# A helical minibinder against ribosomal protein bL21

The starting design was a 76-residue minibinder of three helices, modelled against the large ribosomal subunit protein bL21 from Candidatus Kuenenbacteria bacterium. All structures and binding effects described here were predicted by computation, and none was measured.

Target sequence: MSKIAVVRTGGKQYVVKEKDTIKAEKLNLNVGDKLDLEVLMLGEEDGSKVEVGQPVLSTKSKAKVVEQGRAKKIRVVHYKNKTRQHKVYGHRQPFTKLEIESLG

Starting design: SYRDKLLNLIRIVINALRDNGIDIDEAEELFEEIEEEVEEIEEEGKESEEAGRRIFKKYAKKLIRLLRKVLRKRNQ

Backbone model:
């Protein structure tokens, strides 16, 4: 039975399993650095033994920075006023790729 | 309480679905069902540790299934 967790970093949450990699909001860390992630939920994939934080669990997920990069160009929509349509700009979002070493 | 844990789990699932661009319409009926059952128990004054645990187990399984959908989409 494998475990599933929801972790939080950079103001966003990510659904993860051990050894997953995720692209998180950029963190000012170096490749190879390790960090702790807040754990919001931890449980078995079948829904047994589910622990839910209020707002976070006391355990921490361990992760390692494996890459610092920028995403491919995406379409960005900006509204100029409440009745107005969008403008599209090219944007490459900075990210930090993390490898999940343990869930908690 | 089990009610608070369930509501927090719902919030976690909603955020995960939204952040990954998964259509939450199919999940909204489940969320409404959960809220209705919790409200019925509170209105009838039948809140107990045992009832709360039973409701949490029932719906946690369904909510985790939604989180697994997020994992499958990310791996495609």
């Amino acid at each position: 039975m494998s475990k599933i967790a929801v972790v939080r970093t950079g103001g966003k949450q990510y659904v993860v399993k051990e050894k997953d990699t995720i692209k998180a909001e950029k963190l000012n860390l170096n490749v190879g650095d390790k960090l702790d992630l807040e754990v919001l939920m931890l449980g078995e994939e079948d829904g047994s033994k589910v622990e839910v934080g209020q707002p976070v669990l006391s355990t921490k997920s361990k992760a390692k920075v494996v890459e610092q990069g920028r995403a491919k160009k995406i379409r960005v929509v900006h509204y100029k006023n409440k009745t107005r349509q969008h403008k599209v700009y090219g944007h490459r979002q900075p990210f930090t790729k993390l490898e999940i070493e343990s869930l908690g | 309480s089990y009610r608070d844990k369930l509501l927090n789990l719902i919030r976690i699932v909603i955020n995960a679905l939204r952040d990954n661009g998964i259509d939450i319409d199919e999940a909204e009926e489940l969320f409404e069902e959960i809220e209705e059952e919790v409200e019925e128990i509170e209105e009838e004054g039948k809140e107990s540790e045992e009832a709360g645990r039973r409701i949490f187990k029932k719906y946690a399984k369904k909510l985790i299934r939604l989180l697994r959908k997020v994992l499958r989409k990310r791996n495609q």

Helices 1 and 3 lay across a patch of target strands and loops. On binder helix 1, N8 hydrogen-bonded to the backbone of target G53, L9 rested on target V52, and N15 met target Q13. Binder I12 sat against target V6 and L40, with its backbone bonded to Q13.

On helix 3, binder F56, A60, K61, I64 and R68 together covered target M41, E45, G47, V50 and V52. Further along, binder L67, V70 and L71 gathered around target V15. Binder R74 bonded to the backbone of that valine and formed a salt bridge with target D20.

Each round applied substitutions to the best design so far, called the parent. Substitutions always refer to the binder.

## Helix 1 and the target loop around V52

Round 1 made S1A/L9I and came out far behind the starting design in the prediction. Binder I9 still met target V52 and added M41, while A1 gave up a faint contact with target Q54. Binder F56 lost its contact with target V50. The branch next to isoleucine's backbone may have disturbed nearby packing, although its effect was not separated from that of S1A.

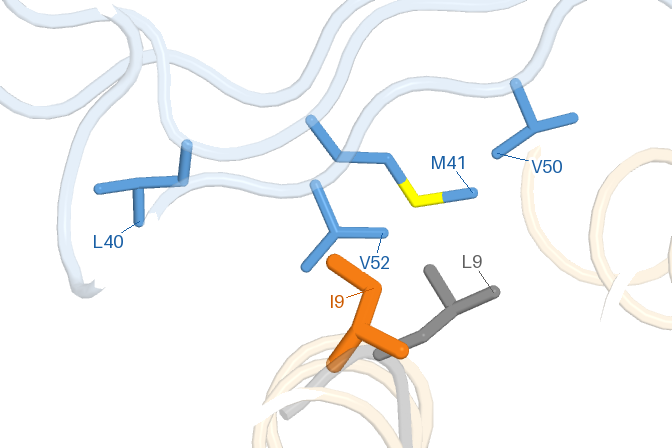
L9I beside target L40, M41, V50 and V52, with the old side chain in gray, the new one in orange and target residues in blue. Dashes in these pictures mark polar contacts in a single prediction; some don't hold up in repeat predictions, and the text doesn't count them.

Round 2, L9I/I12Q/K61H/L67I, also finished far behind in the prediction. The variant could not be placed reliably on the target, so its contacts were unknown. Glutamine put a polar amide where binder I12 had covered the hydrophobic target residues V6 and L40, which was one plausible cost among the four changes.

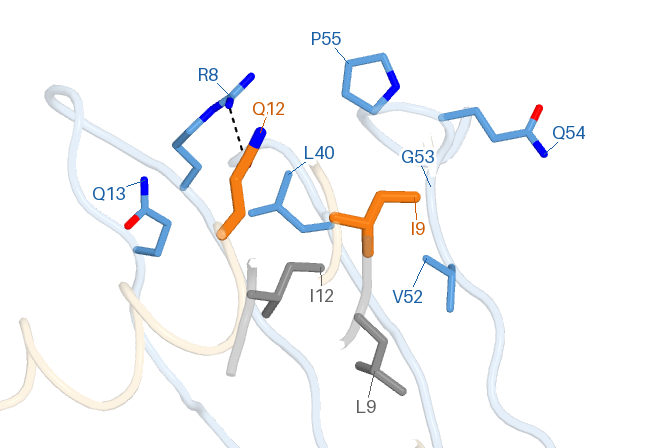
I12Q and L9I, with target residues including Q13, L40 and V52.

In round 3, the prediction put N8R/R68G behind the parent. Binder R8 kept the hydrogen bond to the backbone of target G53 and also lay against Q54. Binder G68 lost the arginine's contact with target E45 and only grazed I4. Glycine tends to destabilize helices, which may have outweighed the extra packing that appeared along helix 1.

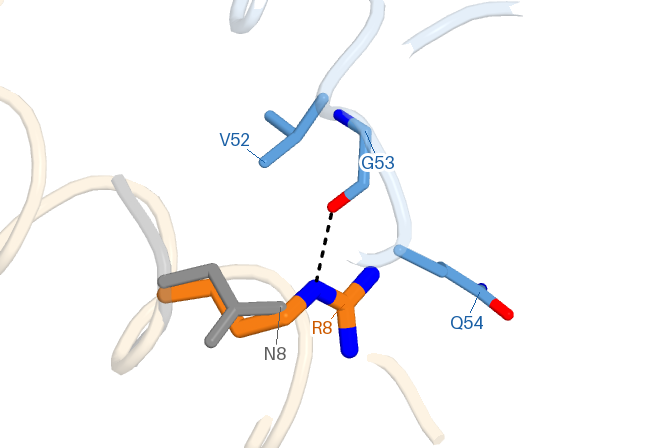
N8R near target V52, G53 and Q54.

## The hydrophobic centre and its rim

Round 4 combined N8L/I12Y/N15S/I64Y and came out far behind in the prediction. Binder Y64 spread over more of the target and bonded to the backbones of its I4 and G43. Binder Y12 kept target L40 but exchanged V6 and Q13 for V52 and the P55 backbone. Binder L8 lost the bond to target G53, and S15 hardly reached target Q13. The new tyrosine contacts apparently did not repay the loss of the original helix 1 interactions.

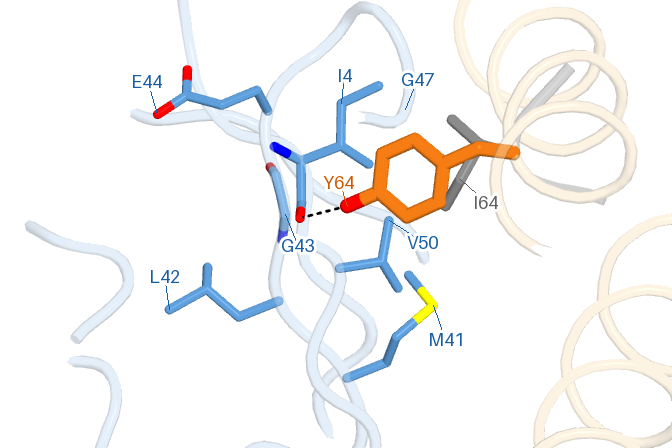
I64Y among target I4, M41, G43, E44, G47 and V50.

With S1Q/I12L/D19S/K61D, round 5 fell far behind the parent in the prediction. Binder L12 retained target L40 and the backbone bond to Q13 but no longer reached V6, suggesting that shape mattered here as well as hydrophobicity. Binder D61 only brushed target G47 and brought a negative charge near target D46, another possible penalty. The backbone of binder Q1 gained a bond to target Q54.

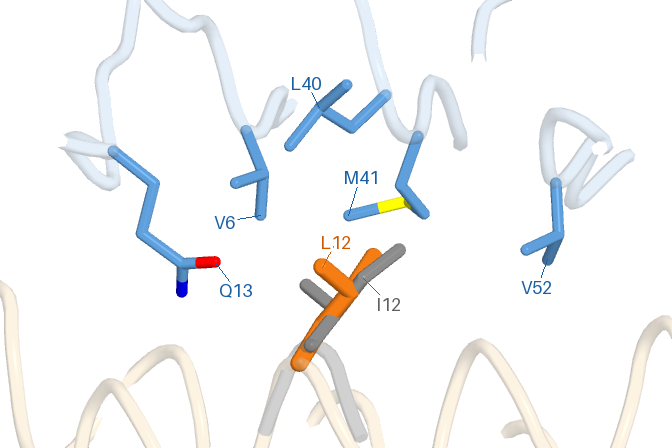
I12L with target V6, Q13, L40, M41 and V52.

Round 6 introduced R11E/A51N/I64V/R74Q and came out level in the prediction, so the parent was retained. Binder V64 kept target E45 and G47 but lost M41 and V50. Binder Q74 gave up the salt bridge to target D20 while keeping the V15 backbone bond and packing against Y14 and V15. Binder positions 11 and 51 stayed off the interface. New contacts from binder L67 to target M41 and binder D19 to the target Q13 backbone may have compensated.

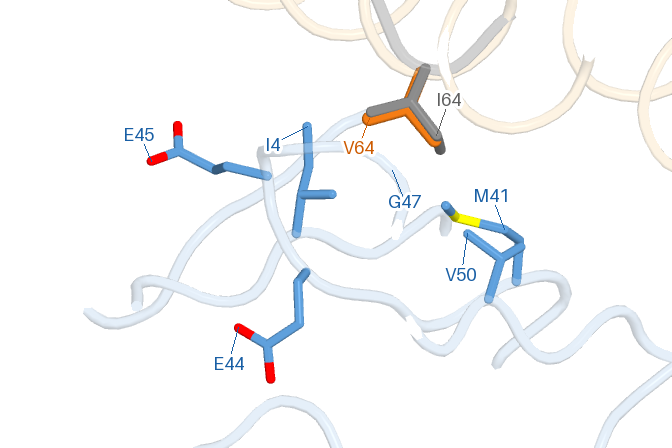
I64V facing target M41, E45, G47 and V50.

Y2A/D4N, in round 7, was likewise about even in the prediction and was not carried forward. Neither residue at binder position 2 had a lasting target contact, and N4 skimmed target Q54 as the aspartate had. Such peripheral positions would be expected to matter little, although some packing shifted elsewhere.

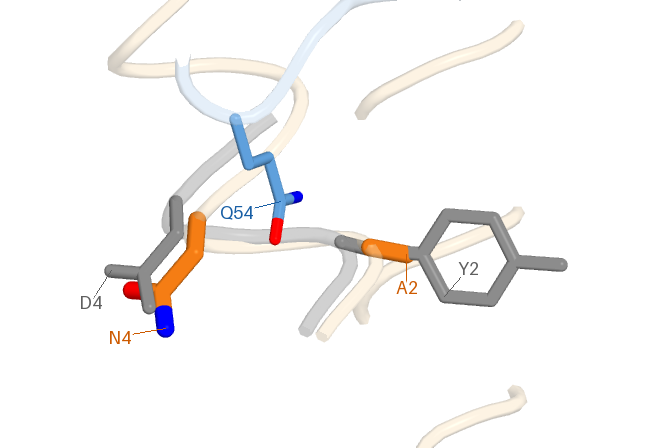
D4N and Y2A, with target Q54.

Round 8 tested L9K/I12F, which landed far behind in the prediction. No dependable bound arrangement emerged. Lysine brought a charge to the site where binder L9 had met target V52, and phenylalanine may have been too bulky for the space by target V6 and L40. Either could have been responsible.

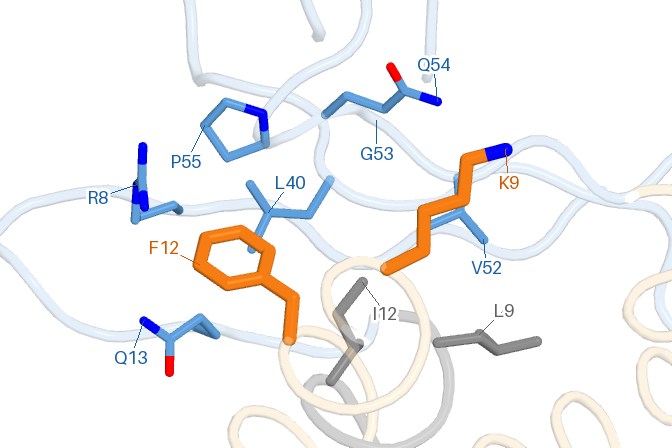
I12F and L9K, with target residues including Q13, L40, V52 and P55.

In round 9, K5R/L9V came out behind in the prediction. Binder R5 packed against target Q54, which the lysine had scarcely touched, and binder V9 reached target M41 as well as V52. These contacts did not explain the setback. Valine favors helices less than leucine does, which might have contributed.

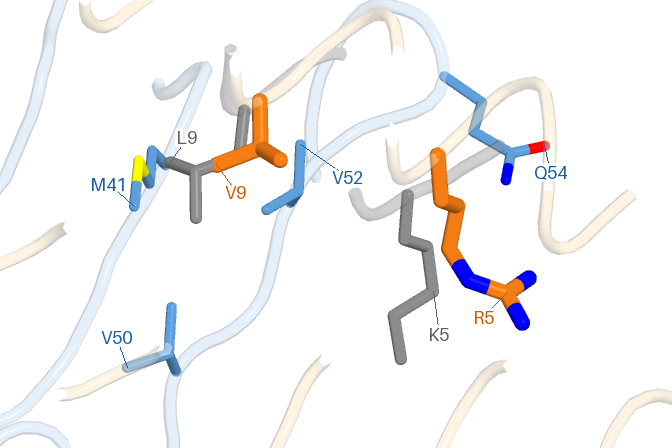
L9V and K5R alongside target M41, V50, V52 and Q54.

The prediction for round 10, I12V/A16I/L67K/R74E, left it far behind the parent. Its position on the target was uncertain, so only the old contacts offered clues. Binder K67 put a charge where leucine had covered target V6 and V15, and E74 put an acid where arginine had paired with target D20. Both looked unfavorable, as did shortening binder I12.

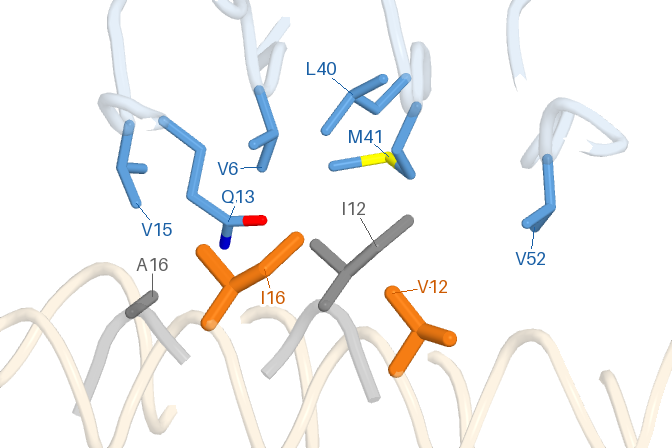
I12V and A16I laid onto the parent's pose, with target V6, Q13, V15 and L40.

## Helix 3 and the two ends of the interface

Round 11 made K5A/A60V, came out ahead in the prediction and became the parent. Binder A5 settled against target V52, whereas the lysine had only grazed V52 and Q54. Binder V60 met target V50 as alanine had, but with a larger nonpolar side chain. Both changes plausibly improved the fit around these loop valines, and neither was tested alone.

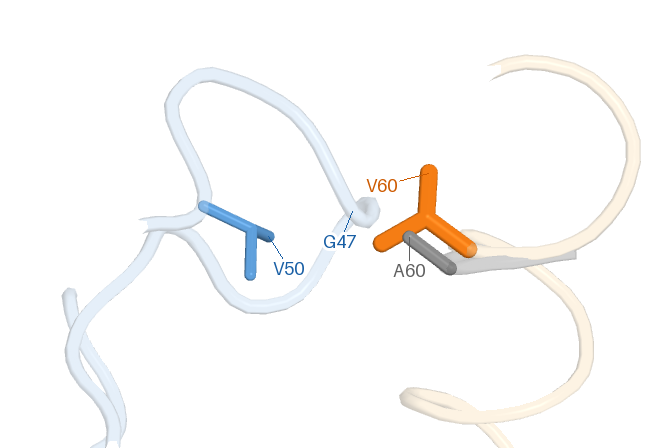
A60V next to target G47 and V50.

Round 12 added D4N/D25S/L71Y/N75F and moved ahead of that parent in the prediction, so all four were carried forward. Binder L71 had touched target I4, V15 and K17. The tyrosine left I4, lay along V15, V16, K17 and D20, and hydrogen-bonded to D20. A ring with a polar tip seemed well suited to this partly charged edge. Binder N4 remained marginal, and S25 and F75 made no lasting contact, so L71Y was the likeliest contributor, though it was not isolated.

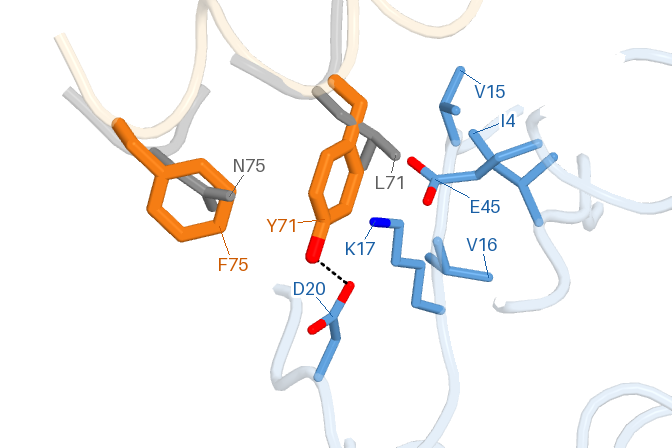
L71Y and N75F, with target I4, V15, V16, K17 and D20.

In round 13, N8Y/A16V/K61P/R68K ended up behind the new parent in the prediction. Binder Y8 traded the bond to target G53 for packing on Q54 and P55, and binder V16 gained a firmer contact with target V15. Binder K68 lost the salt bridge to target E45 that R68 made in this parent. The backbone bonds from binder S1 and I12 to the target also disappeared, and proline may have strained helix 3.

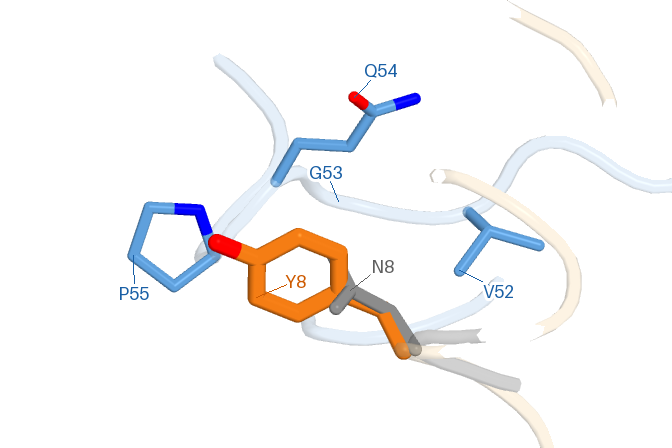
N8Y beside target V52, G53, Q54 and P55.

## Where both helices meet the target

Round 14 paired F56I/I64N and came out far behind in the prediction. The model gave no trustworthy placement. In the parent, binder F56 covered target V50 and V52, while I64 lay against target M41, E45, G47 and V50. A smaller side chain at one site and a polar one at the other probably removed much of that hydrophobic cover.

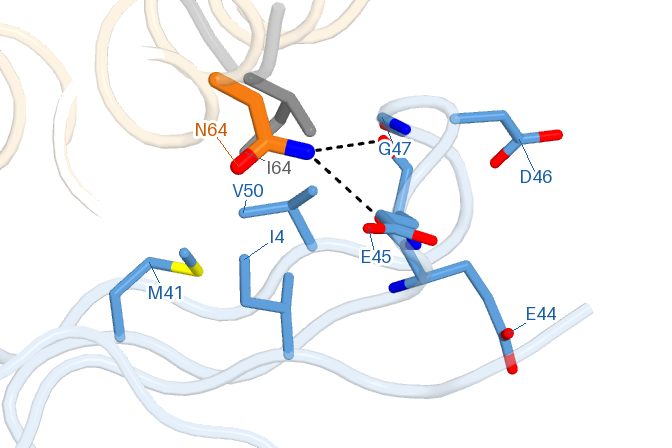
I64N with target M41, E45, G47 and V50.

For round 15, L9F/A16P, the predicted result was far behind the parent. Binder F9 extended from target V52 to M41 and V50, and P16 packed against target Q13. However, the binder shifted, losing its hydrogen bonds to target G53 and Q54 and the contact of its A5 with target V52. A proline within helix 1, the larger ring, or both could have displaced it.

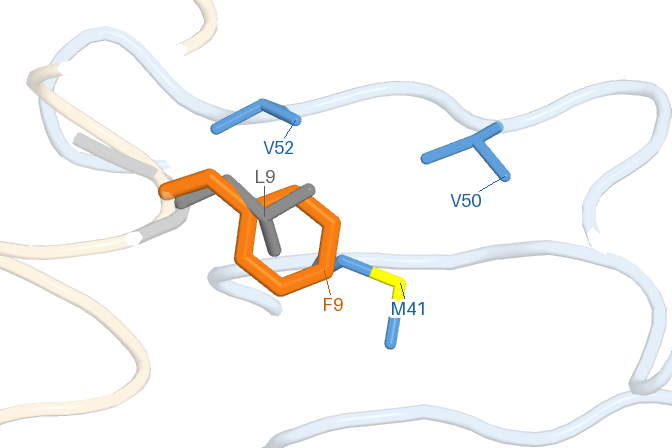
L9F against target M41, V50 and V52.

Round 16 brought in I12P/Y71E and trailed far behind in the prediction, with no reliable bound pose. Proline probably distorted helix 1 at its contact with target V6 and L40. Glutamate removed the ring of binder Y71 and put a negative charge where it would be expected to repel target D20.

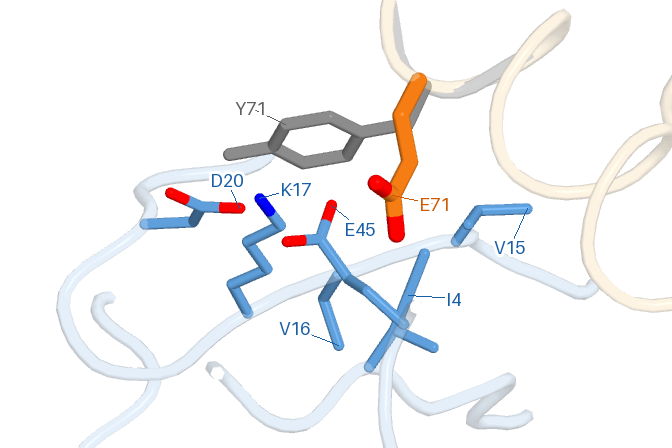
Y71E laid onto the parent's pose, with target V15, V16, K17 and D20.

In round 17, I64V/R68M came out level in the prediction, and the parent stayed. As in round 6, binder V64 kept target E45 and G47 while losing M41 and V50. Binder M68 could not form the salt bridge, but it packed against target E45 and I4. This suggested that the charge pair was dispensable when a long side chain still covered the site.

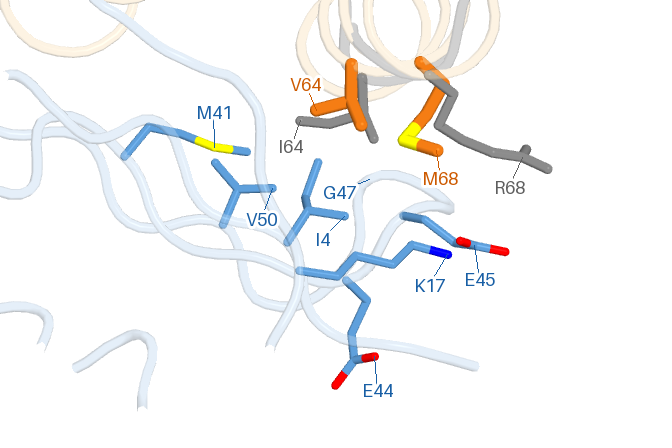
I64V and R68M near target I4, M41, E45, G47 and V50.

The substitutions of round 18, A5E/L9F/F56M/R68K, put the design behind in the prediction. Binder E5 added a bond to the backbone of target V52, and F9 again reached target M41 and V50. Binder M56, however, lost steady contact with the target, and K68 touched target E45 without a salt bridge. A ring at position 9 apparently did not make up for these losses.

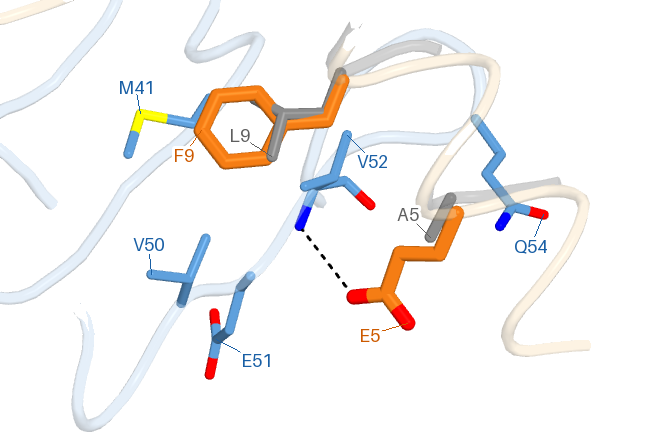
L9F and A5E, with target M41, V50, V52 and Q54.

Round 19 made S1T/L9I/I12L/D19N and came out far behind in the prediction. Although the changes were chemically mild, the variant had no well-defined position on the target. Together with rounds 1 and 5, this suggested that the surface formed by target V6, L40 and V52 was sensitive to where the binder's side chains branched.

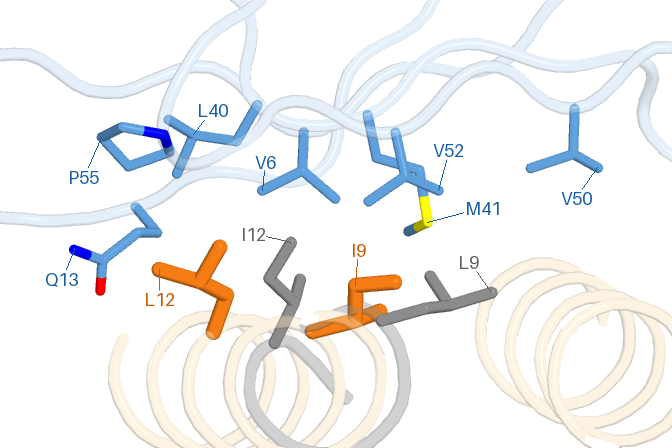
I12L and L9I, with target V6, Q13, L40, M41 and V52.

## The whole interface

The best design was the one from round 12, which carried D4N/K5A/D25S/A60V/L71Y/N75F relative to the start. It came out ahead of the starting design in the prediction, and its interface was modelled with confidence.

Final design: SYRNALLNLIRIVINALRDNGIDISEAEELFEEIEEEVEEIEEEGKESEEAGRRIFKKYVKKLIRLLRKVYRKRFQ

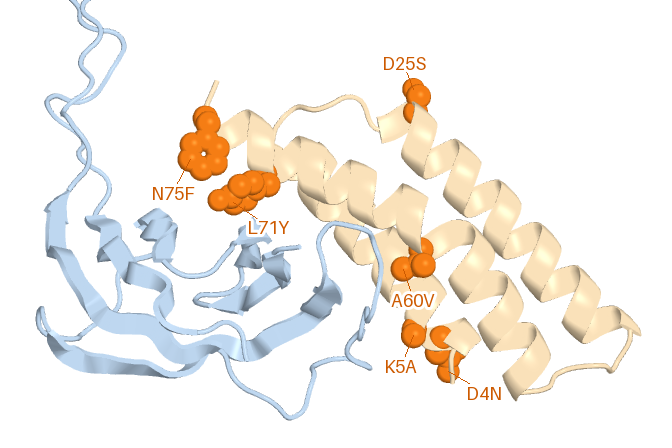
The final complex, with the target in pale blue, the binder in pale orange and side chains that differ from the start as orange spheres.

The predictions favored a closely fitted hydrophobic centre, although every round changed several residues and so each preference remained an inference. On binder helix 1, they favored leucine at 9 against target V52, isoleucine at 12 against target V6 and L40, and asparagine at 8 bonding to target G53. Every variant that replaced one of these fell behind, and those that replaced I12 always fell far behind.

On helix 3, the favored binder had phenylalanine at 56, isoleucine or valine at 64, and leucine at 67, together covering target V6, M41, V50 and V52. Alanine at binder position 5 with valine at 60 suited the target's loop valines. At the other end, the predictions favored tyrosine at 71, bonded to target D20, and arginine or glutamine at 74, bonded to the target V15 backbone. Position 68 accepted arginine or methionine beside target E45, so neither salt bridge appeared essential.

The predictions argued against proline or glycine within the contacting helices, polar or charged residues in the hydrophobic centre, acids facing target D20, and larger or differently branched side chains at binder positions 9 and 12, even when these touched more of the target.